The target is a bacterial DUF4258 domain-containing protein: MKLPKNREKISWTKHSKRKMRQYQLSEKRVLRILRHPDRTEEGIAPGTTASMEITGTKKHPTEAWVMYLLLKKPKGIKIISAWRYPGRTPAGERPIIPEDTLEELEKLMKLDII

The starting antibody Fv, numbered sequentially along each chain: VH: QVQLQESGPGLVKPSETLSLTCTVSGFLSPIDIFHWVRQAPGKGLEWLGVIAYSGKTLYNTPFTSRLTISVDTSKNQFSLKLSSVTAADTAVYYCARKVSVSKLHWGQGTLVTVSS VL: EIVLTQSPDFQSVTPKEKVTITCRASQSVMYFLHWYQQKPDQSPKLLIKHASFLQSGIPSRFSGSGSGTDFTLTINSLEAEDAATYYCQQSYSKLDTFGQGTKLEIK

Folding the sequences together gives this model.
Amino acid sequence: MKLPKNREKISWTKHSKRKMRQYQLSEKRVLRILRHPDRTEEGIAPGTTASMEITGTKKHPTEAWVMYLLLKKPKGIKIISAWRYPGRTPAGERPIIPEDTLEELEKLMKLDII
Amino acid sequence: QVQLQESGPGLVKPSETLSLTCTVSGFLSPIDIFHWVRQAPGKGLEWLGVIAYSGKTLYNTPFTSRLTISVDTSKNQFSLKLSSVTAADTAVYYCARKVSVSKLHWGQGTLVTVSS
Amino acid sequence: EIVLTQSPDFQSVTPKEKVTITCRASQSVMYFLHWYQQKPDQSPKLLIKHASFLQSGIPSRFSGSGSGTDFTLTINSLEAEDAATYYCQQSYSKLDTFGQGTKLEIK
């Protein structure tokens, strides 16, 4: 997708930064995934989207996923989570989401943040 | 350990208001979500509504005209009022606390009978 | 409003047999589907959260699977103490809802 030119319109949750450290995913990598995803899944939770890049090698492919919100007031992008999956998610199947990301999403939904 | 205890009258007359209080022992968190659920005799669980610590509420659609849920953070209590009750409102009423880890901590439940 | 429909409503089962209970959601709840057990005169007890995560203290004969709209609770070798009513519950929407319940009795 087209990213905002002003980096102030991209925010990173504490949870996303922790997951990025855990999975060794740089901000640059995350933004590249958003810009040119190999796959995008909408509606993971209300208003949320996950985009994926195929990583690894031809022989041992893996996936890197980024979960985000598109904000409207003001317009921007909030990065909710990011993770790696050590295989491929078949077409038509939903991604395996880390349990701690599911917990964070439920918290955000119940607090009316998403 | 957080524990929940429902209290209120066990018998309510038709057309009157059912009023229950849930007292939360232990620590209250600003991110807590509180629920009221009921179960009529021999029936399944029916979700009534939720209230955030802030006082923001959401009611299940059949109850929007009759149900009020409120919170008193100074007393660690949240309350339910259901107006214009009928025999169909006879049920065990549960309060429940939901924290960020998707756990429901249930009270013991209290039977309310609507009868003349 | 997300409607959860369980199947079957009632089942009489022989001990040691495998029991399968299903829950179908009227729209996708992703993984935000949980399973509860309720015995007579007790409050509901959480068995499985987020479709498949077995809660501490719950016997390993219980398992859950599924995502999206179709979910399954399995009891691999039924024991007499498992006679209860089982509910699925979703937390995808702001107002949680329960399935209508599945009552298991021992033959």

All structures and effects described here are computed predictions, not measurements.

## Step 1

VL F32, in CDR-L1, packs against target helix residues L102, L105, E106 and M109. Does the antibody bind better with F32L?

Prediction: No, worse. The variant has no reliable placement. Leucine probably fills this largely nonpolar patch less well than the phenyl ring.

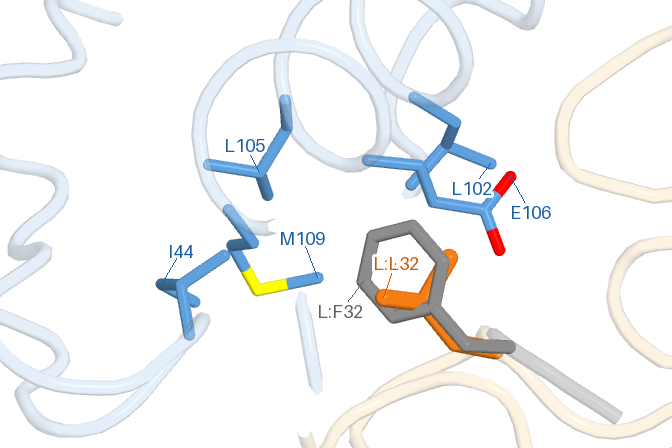
VL F32L, old side chain gray and new orange, with target I44, L102, L105, E106 and M109 in blue. These views use one predicted model apiece and draw its polar contacts as dashes; the text follows the consensus of the predictions, so the two can differ.

## Step 2

VL M30, in CDR-L1, rests on target I44 and R94. What would you expect M30D to do to binding?

Prediction: Probably weaken it. The docking becomes uncertain. Aspartate could pair with the arginine, but likely makes a poor neighbor for the isoleucine.

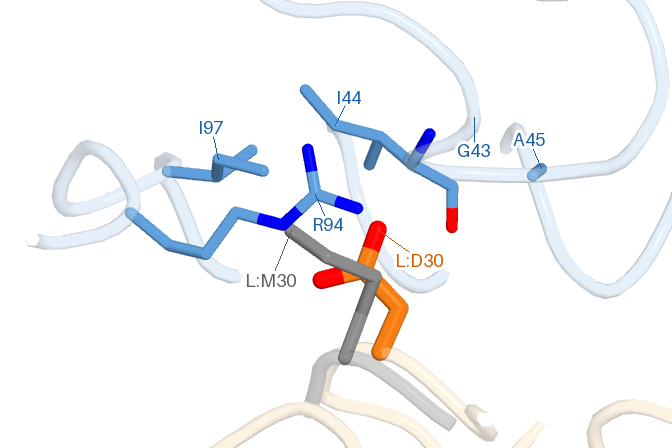
VL M30D with target I44, R94 and I97.

## Step 3

VL Y31 hydrogen-bonds to the target's P95 backbone and touches I97 and L102. VL F32 covers the helix, and VL D96, in CDR-L3, pairs with target K110. What's the verdict on Y31S, F32L and D96K together?

Prediction: Unfavorable, with weaker binding and no trustworthy geometry. F32L already hurts alone; losing another ring and placing lysine beside lysine may compound it.

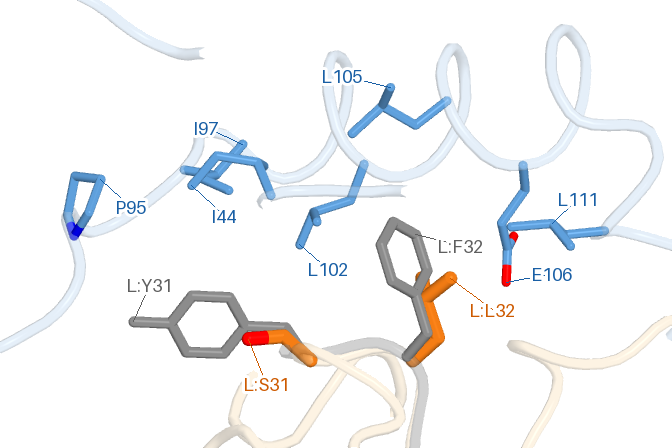
VL F32L and Y31S with target P95, I97, L102 and L105.

## Step 4

VL F32 still lies against target L102, L105, E106 and M109. Could F32N cost the antibody some grip?

Prediction: Yes, the grip loosens. No clear binding mode emerges, but a small polar amide seems ill suited to leucines and methionine.

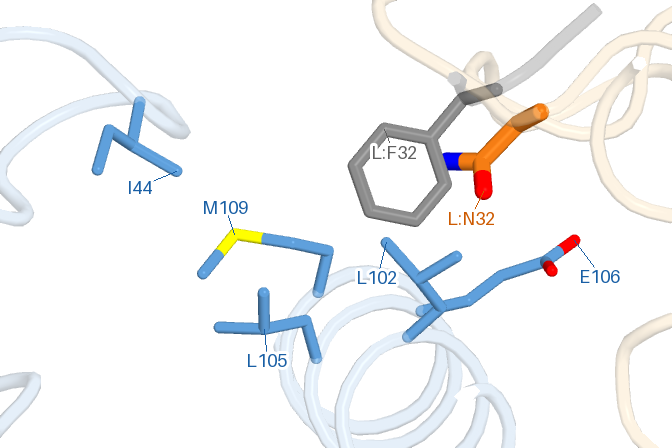
VL F32N with target L102, L105, E106 and M109.

## Step 5

VH S100, in CDR-H3, touches target K107. Tighter or looser binding after S100W?

Prediction: Neither, really, so serine stays. Tryptophan reaches target L111 as well as K107, while VH I33 loses contact with target K110. The gain and loss may cancel.

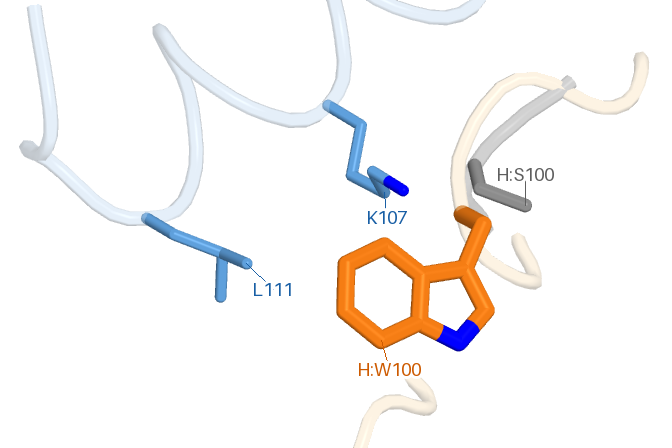
VH S100W with target K107 and L111.

## Step 6

VH S102, in CDR-H3, grazes target E106. In CDR-L3, VL S91 hydrogen-bonds to that glutamate, and VL K94 engages target K110 and D112. Are VH S102R, VL S91Y and VL K94M a good or bad idea?

Prediction: A bad idea; binding drops. The complex cannot be modelled dependably. Crowding around the glutamate or a lost salt bridge could be responsible.

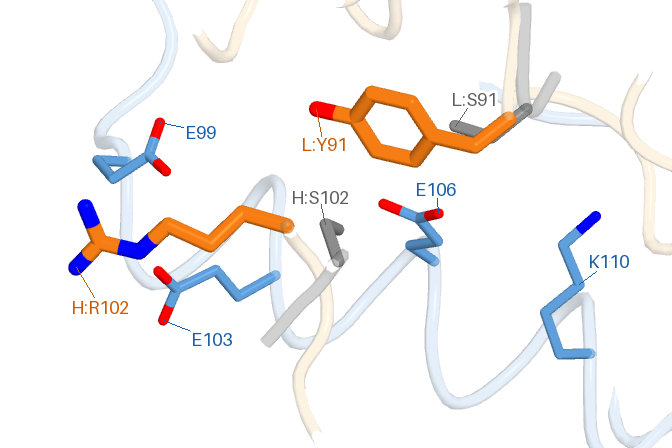
VH S102R and VL S91Y, laid onto the earlier design's pose, with target E99, E103, E106 and K110.

## Step 7

VL K94 forms a salt bridge with target D112 and a backbone hydrogen bond to K110. Does K94V alone improve binding?

Prediction: No, it worsens it, and the new contacts are uncertain. Valine cannot form a salt bridge, suggesting that the charge matters.

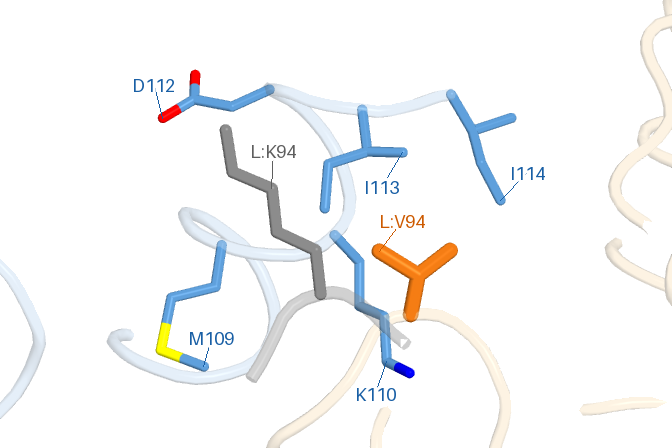
VL K94V with target K110, D112 and I113.

## Step 8

VH I31, in CDR-H1, only brushes target K107 and L111. What, if anything, should I31D do to binding?

Prediction: Probably strengthen it greatly. Aspartate packs against target K107 and forms a salt bridge with it, while VL H34 gains a hydrogen bond to target E106. Turning a marginal contact into a charge pair likely explains the gain. This becomes the best design so far.

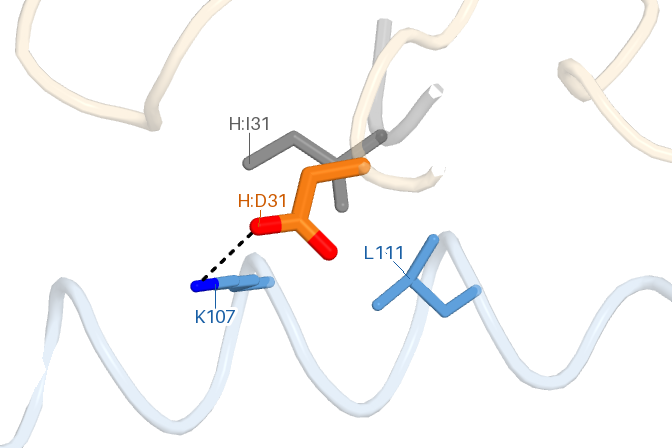
VH I31D with target K107 and L111.

## Step 9

VH S54, in CDR-H2, scarcely reaches target I114. What's the binding verdict on S54T?

Prediction: Indifferent, so serine stays. Threonine makes no lasting contact, perhaps being too peripheral to matter. Elsewhere, VH I33 replaces VH D31 in packing against target K107, and VH K56 picks up target L111.

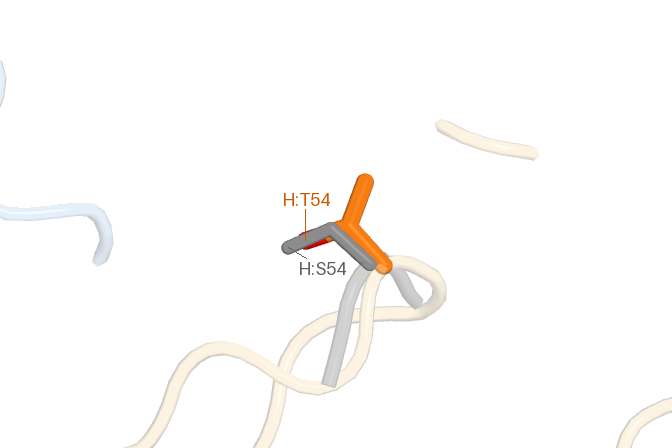
VH S54T, the old binder laid onto the new pose, with no target residue near enough to draw.

## Step 10

VH L58, also in CDR-H2, leans on target I113. Could L58I loosen the grip?

Prediction: No, the grip tightens, and the change is kept. Isoleucine packs against target K110 instead. Branching nearer the backbone may suit that lysine's nonpolar stem.

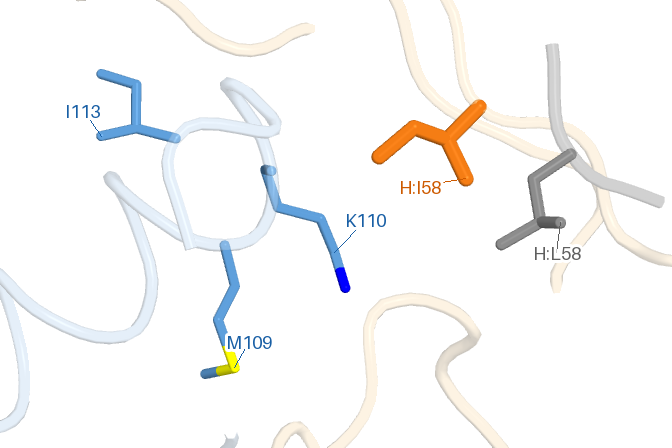
VH L58I with target M109, K110 and I113.

## Step 11

VL Y92, in CDR-L3, hydrogen-bonds to the target's G43 backbone and sits against A45 and P46. Tighter or looser after Y92F?

Prediction: Much looser. Phenylalanine preserves the packing but loses the hydrogen bond, so the hydroxyl appears to anchor this target loop.

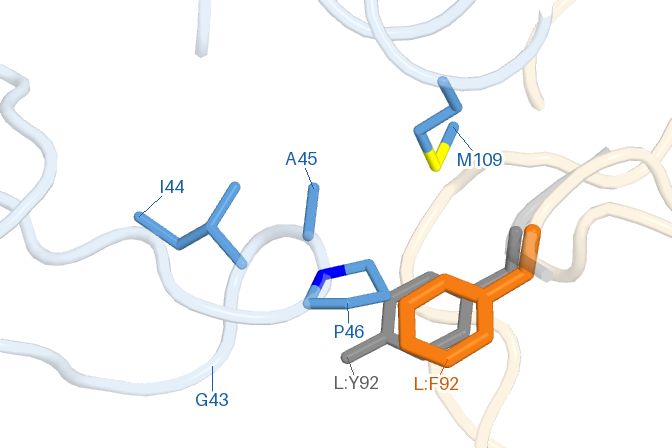
VL Y92F with target G43, A45 and P46.

## Step 12

Neighboring VL S93 hydrogen-bonds through its backbone to target K110. Is S93N a good or bad idea?

Prediction: Neither; binding holds steady, and serine stays. Asparagine makes the same bond, presumably because a backbone contact depends little on the side chain.

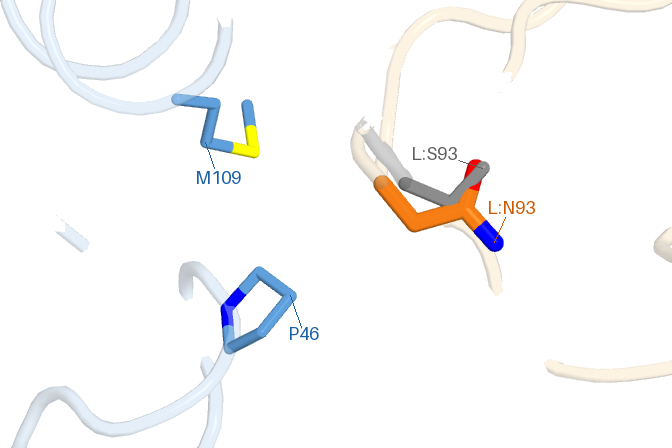
VL S93N with target P46 and M109.

## Step 13

VH S29, in CDR-H1, has no stable target contact. Framework residue VL K49 forms a salt bridge with target E103, and VL S91 hydrogen-bonds to target E106. Is binding better with VH S29N, VL K49H and VL S91A?

Prediction: Yes, better, and all three carry forward. VH N29 remains unengaged, and VL A91 keeps only its packing on target E106. VL H49 touches target E99 and E103, taking over a hydrogen bond to E99 from VL H50. VH S100 and S102 gain hydrogen bonds to target E103. This rearranged network may outweigh the lost bonds, though no single change can be credited.

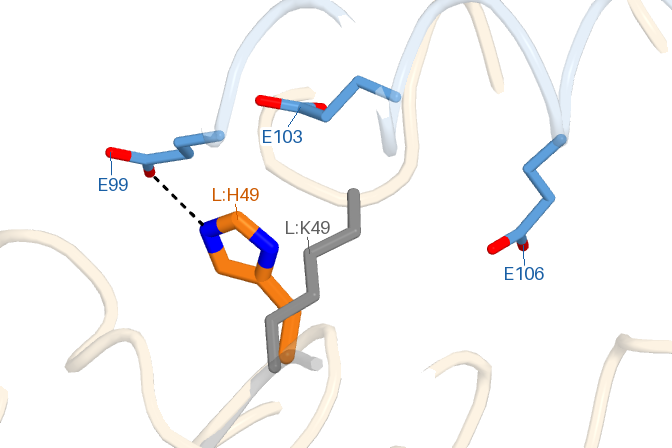
VL K49H with target E99, E103 and E106.

## Step 14

VH D31 pairs with target K107, and VL F32 packs against the helix. VL H50, in CDR-L2, hydrogen-bonds to target E106 and the L102 backbone. What would VH D31E, VL F32W and VL H50I do to binding?

Prediction: Probably weaken it sharply. VH E31 makes only a backbone hydrogen bond to target K107. VL I50 retains packing without hydrogen bonds, while VL W32 reaches target I44 and bonds to the L102 backbone. The polar losses plausibly exceed what the larger ring adds.

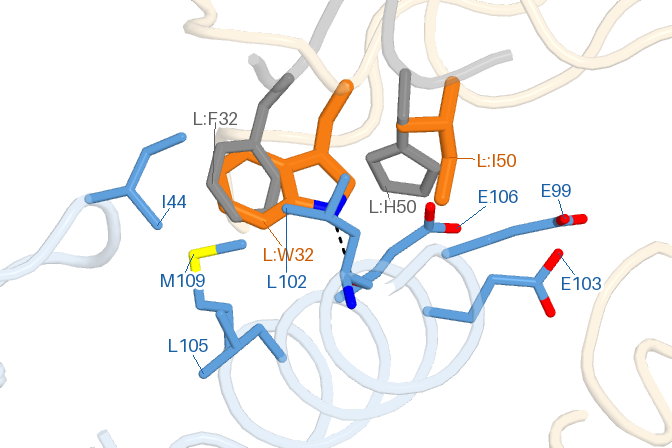
VL F32W and H50I with target I44, L102, E103 and E106.

## Step 15

VH I33, in CDR-H1, contacts target K110 and L111. VH V99, in CDR-H3, skims target K107, and VL F32 occupies the nonpolar patch. What's the verdict on VH I33W, VH V99T and VL F32K?

Prediction: Very unfavorable, with much weaker binding and no convincing placement. Putting a charge among the target's leucines is a likely cause, although the VH changes may contribute.

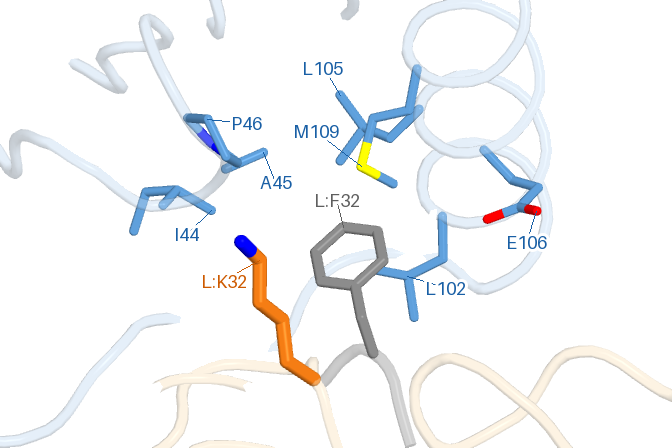
VL F32K with target A45, L102, L105 and M109.

## Step 16

VH D31 pairs with target K107, VH S102 hydrogen-bonds to target E103, and VL F32 meets target A45 and the helix. Could VH D31G, VH S102I and VL F32Y cost some grip?

Prediction: Yes, a great deal, and the bound arrangement is unclear. Both VH changes remove polar side chains that engage the target, and tyrosine's hydroxyl may fit poorly. Their effects cannot be separated.

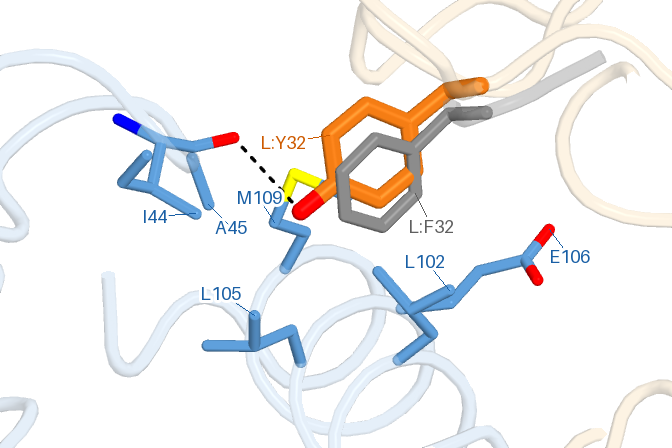
VL F32Y with target A45, L102, L105 and M109.

## Step 17

VL M30 touches target I44 and R94, VL Y92 bonds to target G43, and VL L95, in CDR-L3, grazes target K110. Tighter or looser after M30Y, Y92F and L95Y?

Prediction: Far looser. Both new tyrosines keep their predecessors' contacts, but VL F92 holds only target P46. VL S67 loses a hydrogen bond to target R94, and VL K94 its salt bridge. Given step 11, Y92F could suffice to explain the drop.

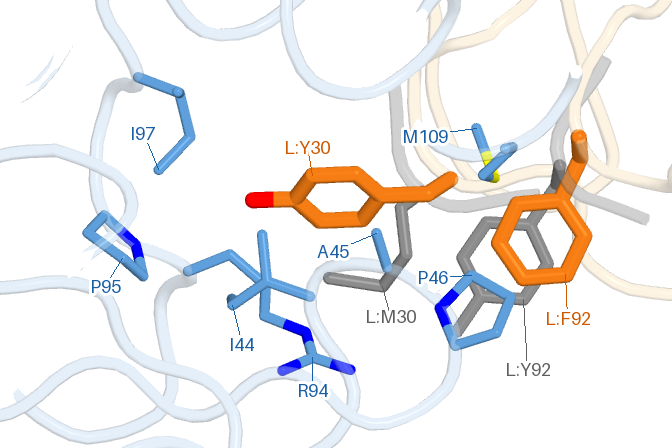
VL Y92F and M30Y with target I44, A45, P46 and R94.

## Step 18

VH I33 rests on target K110 and L111, and VL A91 on target E106. VL Y31 contacts target R94, I97 and L102 and bonds to the P95 backbone. Are VH I33L, VL Y31L and VL A91S a good or bad idea?

Prediction: A bad idea; binding drops steeply. VH L33 packs as before, and VL S91 regains its hydrogen bond to target E106 as VL H34 loses its own. VL L31 retains only target L102, making the missing tyrosine a plausible but unisolated cause.

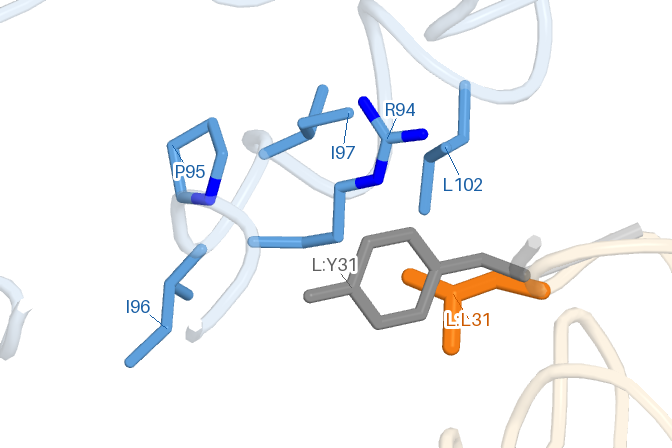
VL Y31L with target R94, P95, I97 and L102.

## What the target wants

The best design overall comes from step 13. It carries VH S29N, I31D and L58I with VL K49H and S91A, and is predicted to bind far better than the start: VH: QVQLQESGPGLVKPSETLSLTCTVSGFLNPDDIFHWVRQAPGKGLEWLGVIAYSGKTIYNTPFTSRLTISVDTSKNQFSLKLSSVTAADTAVYYCARKVSVSKLHWGQGTLVTVSS VL: EIVLTQSPDFQSVTPKEKVTITCRASQSVMYFLHWYQQKPDQSPKLLIHHASFLQSGIPSRFSGSGSGTDFTLTINSLEAEDAATYYCQQAYSKLDTFGQGTKLEIK

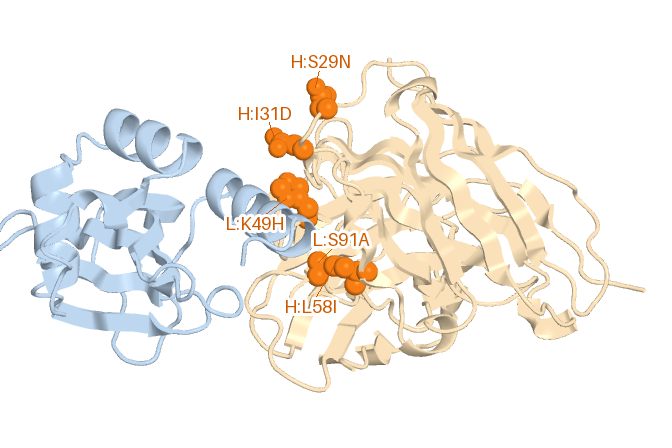
The final complex, target pale blue and binder pale orange, with side chains that differ from the start as orange spheres.

The predictions favor phenylalanine at VL 32 against target L102, L105 and M109, and methionine over aspartate at VL 30. Tyrosines at VL 92 and, less certainly, VL 31 combine packing with hydrogen bonds to the target's loop backbones.

Around this core, they favor complementary charges: VH D31 for target K107, VL D96 for target K110, VH K98 for target E106, and VH K56 and VL K94 for target D112. Histidines at VL 34, 49 and 50, together with CDR-H3, supply hydrogen bonds to the helix's glutamates, and isoleucine is preferred to leucine at VH 58.

The predictions argue against replacing the central phenylalanine, removing the VL Y92 hydroxyl or giving up the charge at VL 94. Extra bulk at VH 100 and modest swaps at VH 54 or VL 93 bring no expected benefit.